Designing a minibinder for a bacterial DNA-binding domain protein

The surface this binder covers is a patch of strands and neighbouring helices and loops, with hydrophobic side chains bordered by charged ones. It belongs to a bacterial nuclease-associated modular DNA-binding 1 domain-containing protein. All structures here are computer models, and the binding outcomes are predicted from them rather than measured.

Target sequence: MQMQLPIFPNTTRLINSSVGIFEKDDLVYYLHNGSPIHCHDKNDLNSYRYITADLVVSGLCRPSEIAKTFGVSNRNIQRYAKALREKGASWFFSREENRGRAHKITDDVLKDAQQMIDDFYSVRDVARLLSVTEGALRYHIKKGNIKKKWKL

Starting 70-residue binder: GDDEILELAQIAGEFYIQALDKEDLIKMYFKPIKKLYKKVSPEQRKEFKKFVKEEGKGKTFKDLFKELDN

Predicted starting complex, target first:
């Protein structure tokens, strides 16, 4: 069931030619050809991960398009899409699965964190986007498991 | 305006109705609905409830409406 949306005052941003997003009052709306297909609270990362996985699984977006739009790892988008195919929506909303030890500090997460630090993302943004704490990232930077380069 | 906020709430309400069979997804839409519902007038809240009842014909929303008014 689809409904046409009026033009909203906030800026619309395109993921690709047919799928866009806009944010208003801390809510993120996803549009397909102008029609809303999903929404979530800006701070609801579980819904964000589910919706982006669904966009890939349904064929509406490529993982690289989502990664570019949100400034996140292509690898994580592919992982979320794989999780949706294999485990369904429950994987995204179970606290045990989302709080699994592998999600917080795995080698894959450290590699993604290193790449984002190399691209001069702030530690806060890296923590938010990878679903780890700033403290965990700072600990790994202090121990030398993540090397921080300074922008000159 | 307030009319745009009511329309966004109705859209989120439609997603909630479509998610009723999928318990994992239904919670995803509650917070957006509550946030928008709190921003509209009491009269528009009545209009929202009417919309949800009409679109979700054959289903009950008493618990949703109770939680929204908290």
């Amino acid at each position: 069931m689809q409904m046409q949306l009026p033009i909203f005052p906030n800026t619309t941003r395109l993921i690709n030619s047919s799928v866009g997003i806009f944010e208003k009052d801390d809510l993120v709306y996803y549009l397909h050809n102008g029609s809303p297909i999903h929404c979530h609270d800006k701070n609801d990362l579980n819904s964000y991960r589910y919706i982006t996985a669904d966009l890939v699984v349904s064929g509406l977006c490529r993982p690289s398009e989502i990664a570019k739009t949100f400034g996140v790892s292509n690898r994580n988008i592919q992982r979320y899409a794989k999780a949706l195919r294999e485990k369904g929506a429950s994987w995204f909303f179970s606290r045990e699965e989302n709080r699994g030890r592998a999600h917080k500090i795995t080698d894959d997460v450290l590699k993604d964190a290193q790449q984002m630090i190399d691209d001069f993302y702030s530690v806060r943004d890296v923590a938010r986007l990878l679903s780890v704490t700033e403290g965990a990232l700072r600990y790994h930077i202090k121990k030398g498991n993540i090397k921080k380069k300074w922008k000159l | 305006g307030d009319d745009e906020i009511l329309e966004l709430a109705q859209i989120a309400g439609e997603f909630y109705i479509q998610a009723l069979d999928k318990e994992d997804l239904i919670k995803m839409y509650f917070k957006p609905i509550k946030k928008l519902y709190k921003k509209v007038s009491p009269e528009q809240r009545k209009e929202f409830k009417k919309f949800v009842k009409e679109e979700g014909k054959g289903k009950t929303f008493k618990d949703l409406f109770k939680e929204l008014d908290n």

Initially, the binder's first helix sets L8, I11 and F15 against the target, while its second contributes M28, Y29, P32, L36 and several lysines. Each round alters the best design so far, called the reference.

What happens to affinity when E4→K, L8→S, F51→L and E55→F enter the binder? Predicted affinity falls sharply, and no reliable pose emerges. Binder E4 originally pairs with target K24, and binder L8 rests on target Y29. Reversing the charge and shrinking the leucine plausibly spoil both contacts, though the two third-helix changes may also matter.

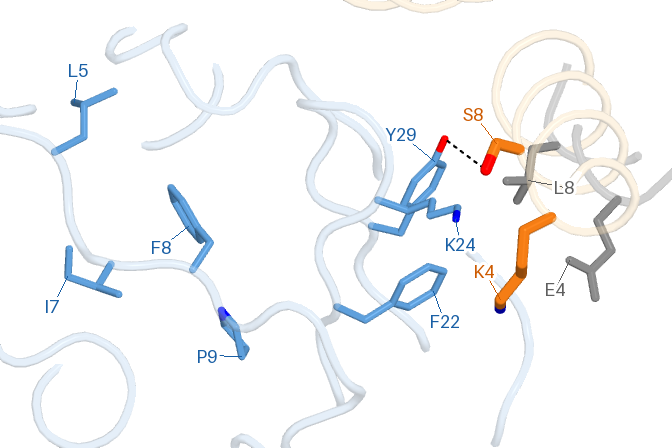
Binder changes E4→K and L8→S near target F22, K24 and Y29, with old side chains gray, new ones orange and target residues blue. The close-ups each come from a single predicted structure, whose polar contacts are dashed; the text goes by what most predictions agree on, which may be fewer bonds.

Is the combination L8→M, A12→K, D24→E and L36→V an upgrade over the reference? No, it is a large predicted downgrade, with no dependable placement. Binder A12 only grazes target C39, and a long, charged lysine may fit poorly there, although its effect is not isolated.

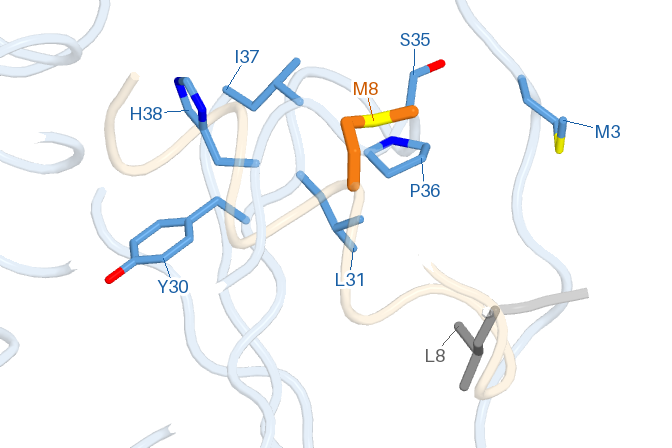
Binder L8→M, overlaid on the earlier pose, with target M3, P36, I37 and H38.

If D3→E, E14→M, F15→L and P32→V were adopted, would they be worth keeping? Yes, predicted binding improves greatly, and this becomes the reference. Binder L15 still covers target I37, H38 and C39, and binder V32 keeps proline's contacts with target L27, C39 and H40. Binder L8 gains target F22 and K24, plus a backbone hydrogen bond to target Y29. Removing proline may steady the second helix, and the smaller leucine may let the first settle closer. Neither of the other changed residues makes a steady contact.

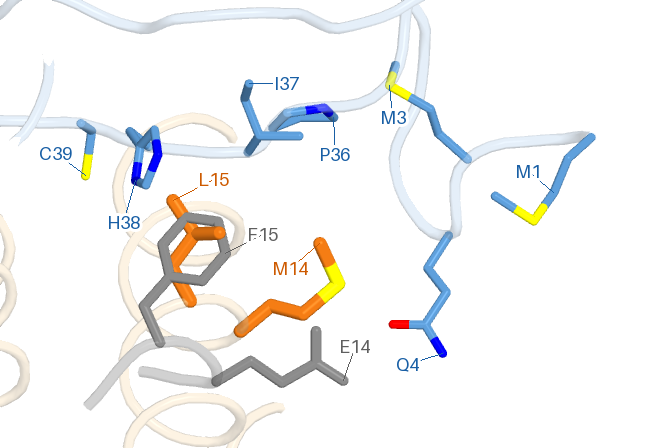
Binder F15→L and E14→M beside target M3, I37, H38 and C39.

Should we expect L8→I, I11→F, A12→I and D24→E to boost binding? No, expect a steep decline. In the reference, binder positions 8, 11 and 12 all lie by target Y29. Extra bulk and altered branching could crowd this face, but the variant's pose is too uncertain to tell.

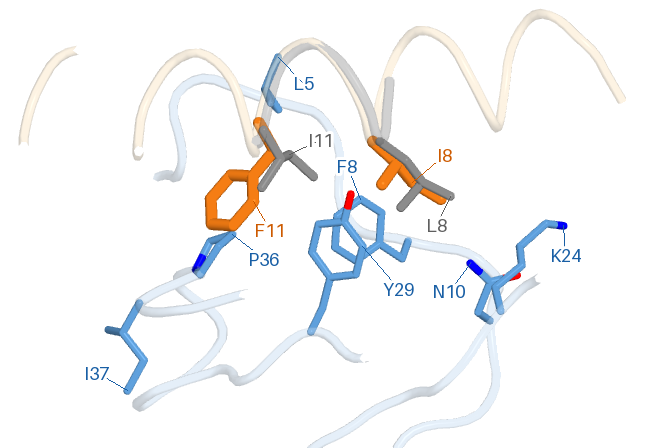
Binder I11→F and L8→I, overlaid on the earlier pose, near target L5, Y29 and P36.

Is the variant with Q18→R and L25→P an upgrade or a downgrade? A large downgrade is predicted. The binder's loop residue L25 leans on target Y50, whereas proline here finds no lasting partner, and binder D24 loses target F93. Binder R18 merely brushes target P36, so the loss of loop contacts may be the cost.

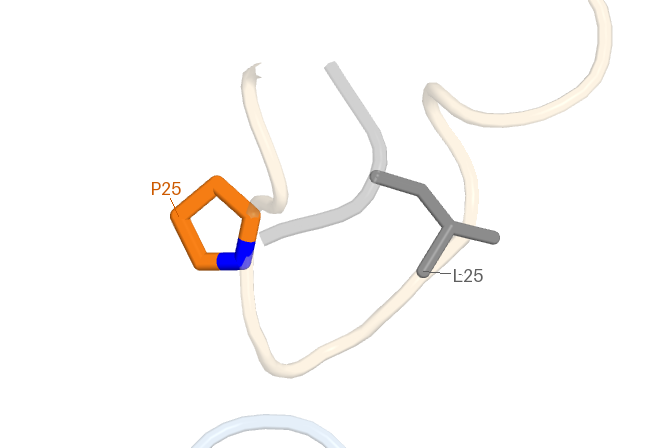
Binder L25→P, with the old binder overlaid on the new pose.

How does affinity respond to E4→P, E7→M, L15→I and E55→L? Computed affinity drops heavily. The binder shifts, and its M7 takes over target I37, H38 and C39, which its L15 had covered. The salt bridge to target K24 disappears, as does binder L8's packing on target F8, F22 and K24. The new contacts apparently do not make up for these.

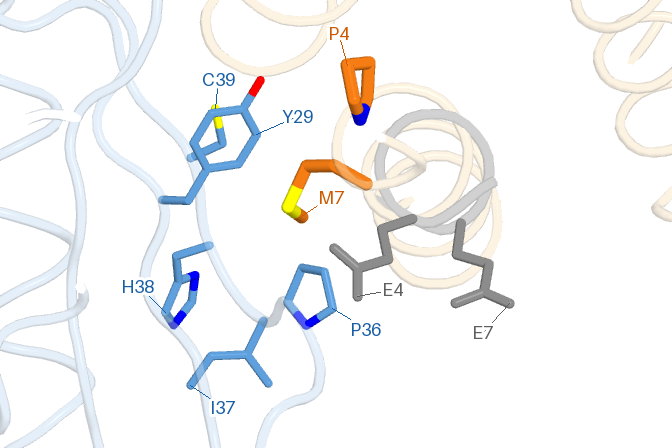
Binder E7→M and E4→P near target Y29 and P36 through C39, with the old binder overlaid on the new pose.

Do L8→F, I11→M, L15→F and V32→I make an upgrade over the reference? No, they make a severe predicted downgrade, without a trustworthy pose. All four positions pack against the target and stay hydrophobic, which suggests that shape and size matter as well as greasiness.

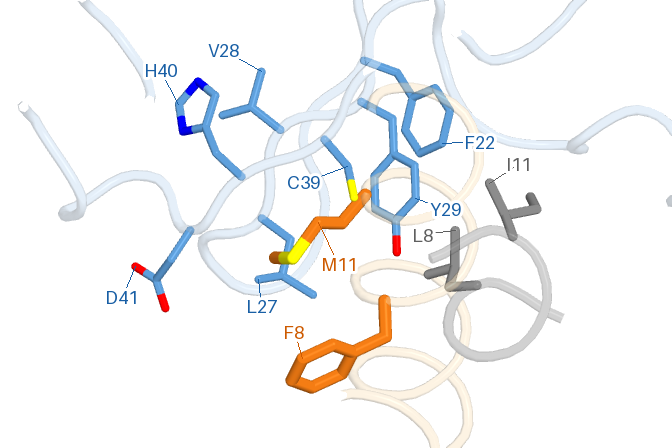
Binder L8→F and I11→M, overlaid on the earlier pose, with target F22, L27 and Y29.

Would L15→Y, D24→V, K35→R and L36→E be worth keeping? No, modelled binding declines greatly, and the pose is unresolved. Binder L15 lies against target I37 through C39, and binder L36 against target L27. A bulky tyrosine and a charged glutamate probably suit those packing sites poorly.

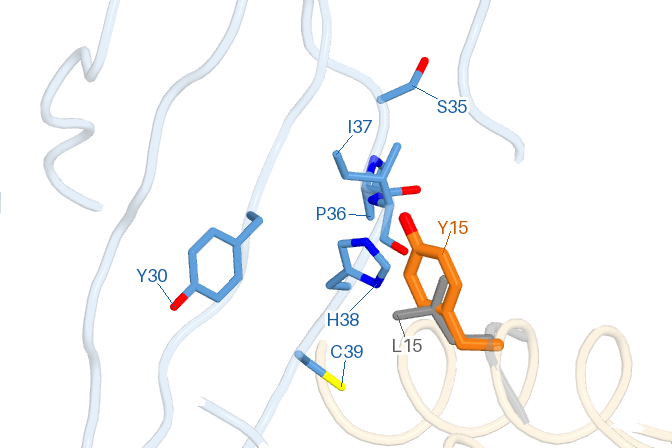
Binder L15→Y, overlaid on the earlier pose, beside target I37, H38 and C39.

Should we expect a boost from Q18→R and T60→D? Yes, a boost is predicted, and both carry forward. Binder R18 just reaches target P36, position 60 still has no steady contact, and binder K35 gains a salt bridge to target D26. The changed residues' own contacts do not explain the gain, but R18 is evidently tolerable despite its earlier showing alongside proline.

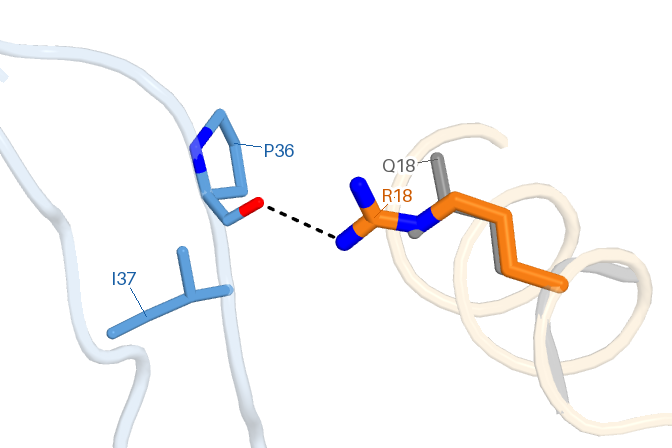
Binder Q18→R near target P36 and I37.

Is the variant carrying G1→S, K22→R, L25→P and N70→Q an upgrade or a downgrade? It is a predicted upgrade and becomes the reference. Binder P25 now nestles against target Y50, A89 and F93, where leucine reached only Y50. The other three make no steady contact. Wider packing may help, though the contacts do not reveal why proline fits in this background and not the earlier one.

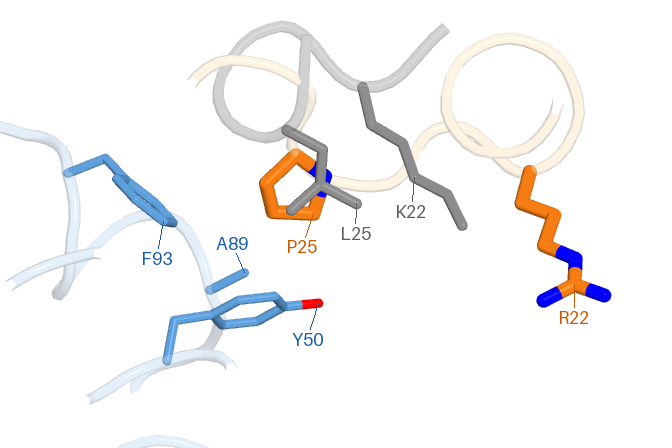
Binder L25→P and K22→R with target Y50, A89 and F93.

What happens to affinity with E7→A, L8→F, Y29→N and K35→N? It is predicted to plunge, with no clear pose. In the reference, binder Y29 hydrogen-bonds to target H38, and binder K35 pairs with target D26 and D41. Short, neutral asparagine probably fills neither role.

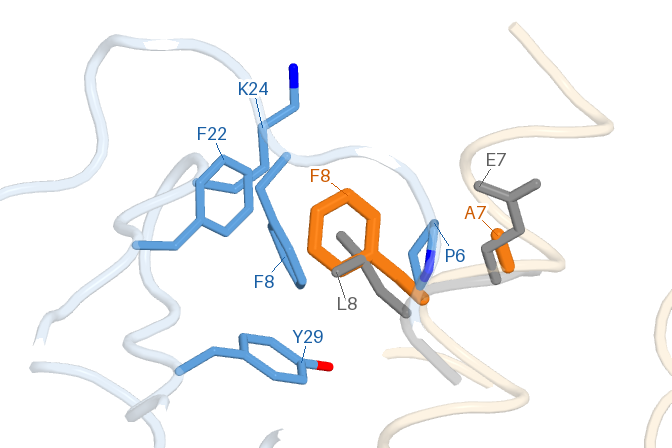
Binder L8→F and E7→A, overlaid on the earlier pose, near target P6, K24 and Y29.

Is the set L8→I, L15→I, Y29→D and E55→V an upgrade over the reference? No, it is a major computed downgrade that leaves the placement uncertain. Isoleucine branches nearer the backbone than leucine and may fit the target strands less well, while aspartate lacks the ring that covers target H38 and C39.

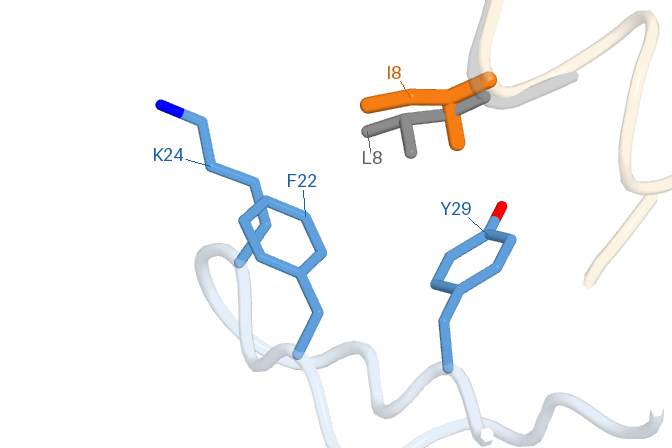
Binder L8→I, overlaid on the earlier pose, beside target F22, K24 and Y29.

If I5→T, E7→A, E23→G and K62→S were adopted, would they be worth keeping? Not especially; predicted binding barely moves, and the reference stays. Of these binder residues, only E7 has a steady partner, target P6, and alanine instead skims target I7. The contact with target P6 therefore seems dispensable.

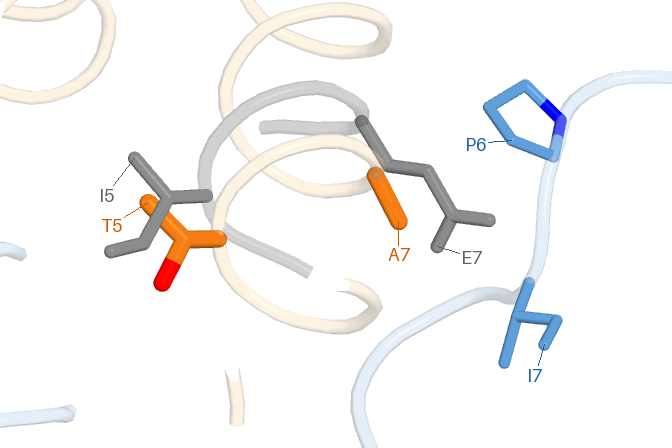
Binder E7→A and I5→T near target P6 and I7.

Should we expect E7→M, D24→E, I26→A and V32→I to strengthen binding? No, expect a decline. Binder E24 gains target A89, S90 and F93, and binder I32 adds target D41. However, binder P25 loses target F93 and binder I11 loses target P6. New contacts need not mean a better fit, and the cause here remains unclear.

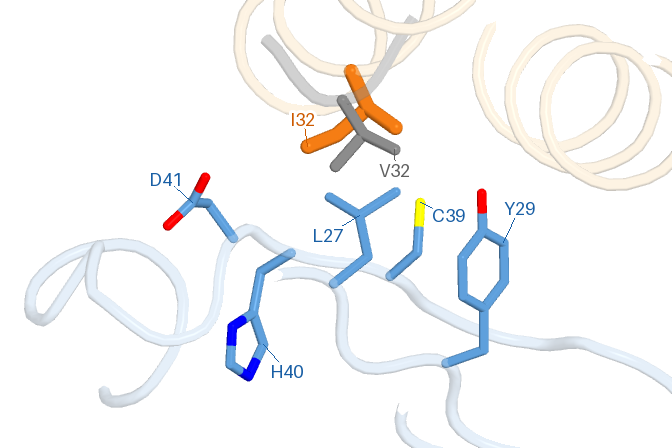
Binder V32→I among target L27, C39, H40 and D41.

Is the variant with L15→H, K31→Q, L36→F and E55→D an upgrade or a downgrade? A steep downgrade is predicted, and the binder finds no convincing position. In the reference, binder L15 covers target I37 through C39, and binder L36 rests on target L27; a polar histidine and a larger phenylalanine may fit these sites badly. Neutral glutamine cannot keep binder K31's salt bridge to target D44, and shortening binder E55 could cost its contact with target M1. No single change can be blamed.

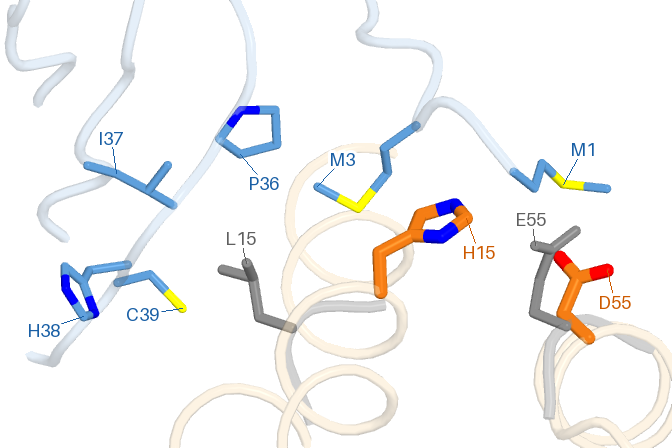
Binder L15→H and E55→D, overlaid on the earlier pose, near target M1, I37, H38 and C39.

What happens to affinity when L8→F and L36→A are introduced? Predicted affinity falls. Binder F8 retains leucine's contacts and adds target F22 and L27, but binder A36 no longer reaches target L27. That loss may outweigh the additions, or the ring itself may fit awkwardly.

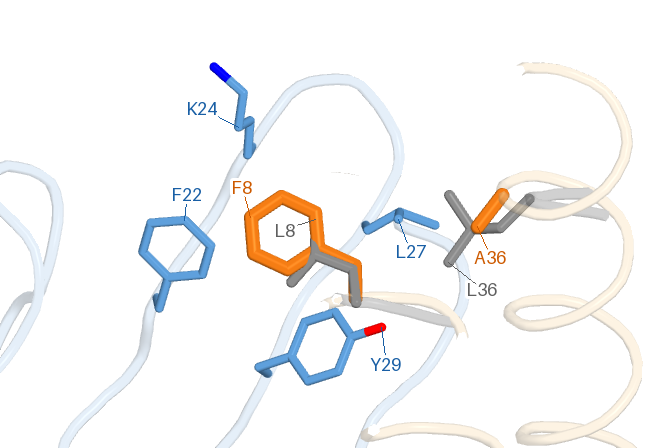
Binder L8→F and L36→A with target F22, K24, L27 and Y29.

The best design overall comes from the tenth round and is predicted to bind far better than the start. It carries G1→S, D3→E, E14→M, F15→L, Q18→R, K22→R, L25→P, P32→V, T60→D and N70→Q.

Final sequence: SDEEILELAQIAGMLYIRALDREDPIKMYFKVIKKLYKKVSPEQRKEFKKFVKEEGKGKDFKDLFKELDQ

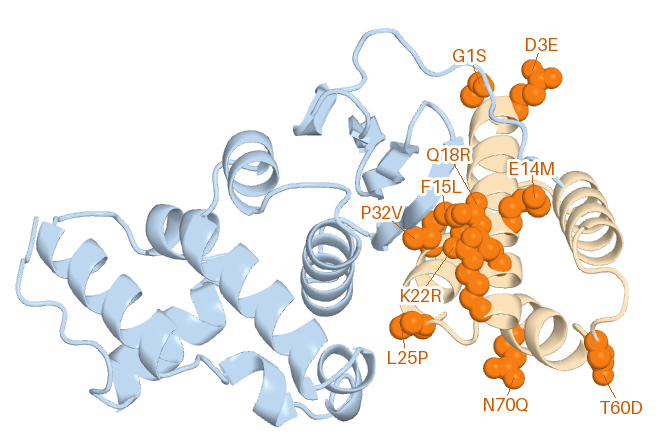
The final complex, with the target pale blue, the binder pale orange and side chains that differ from the start as orange spheres.

Against this target, the predictions favor moderately sized hydrophobic side chains over the strands: binder L8 and I11 on target Y29, binder L15 on target I37 through C39, and binder V32 and L36 on target L27. Binder M28 and, in a suitable background, P25 cover target Y50 and F93, while binder Y29 hydrogen-bonds to target H38. Complementary charges line the edge, with binder E4 facing target K24, binder K31 facing target D44, and binder K35 facing target D26 and D41.

The predictions disfavor variants that replace the binder's leucines at 8, 15 or 36, enlarge its A12, trade its Y29 for a small polar residue, or remove its salt bridges at 4, 31 or 35. Because every change comes with others, these preferences are inferred from combinations rather than established position by position.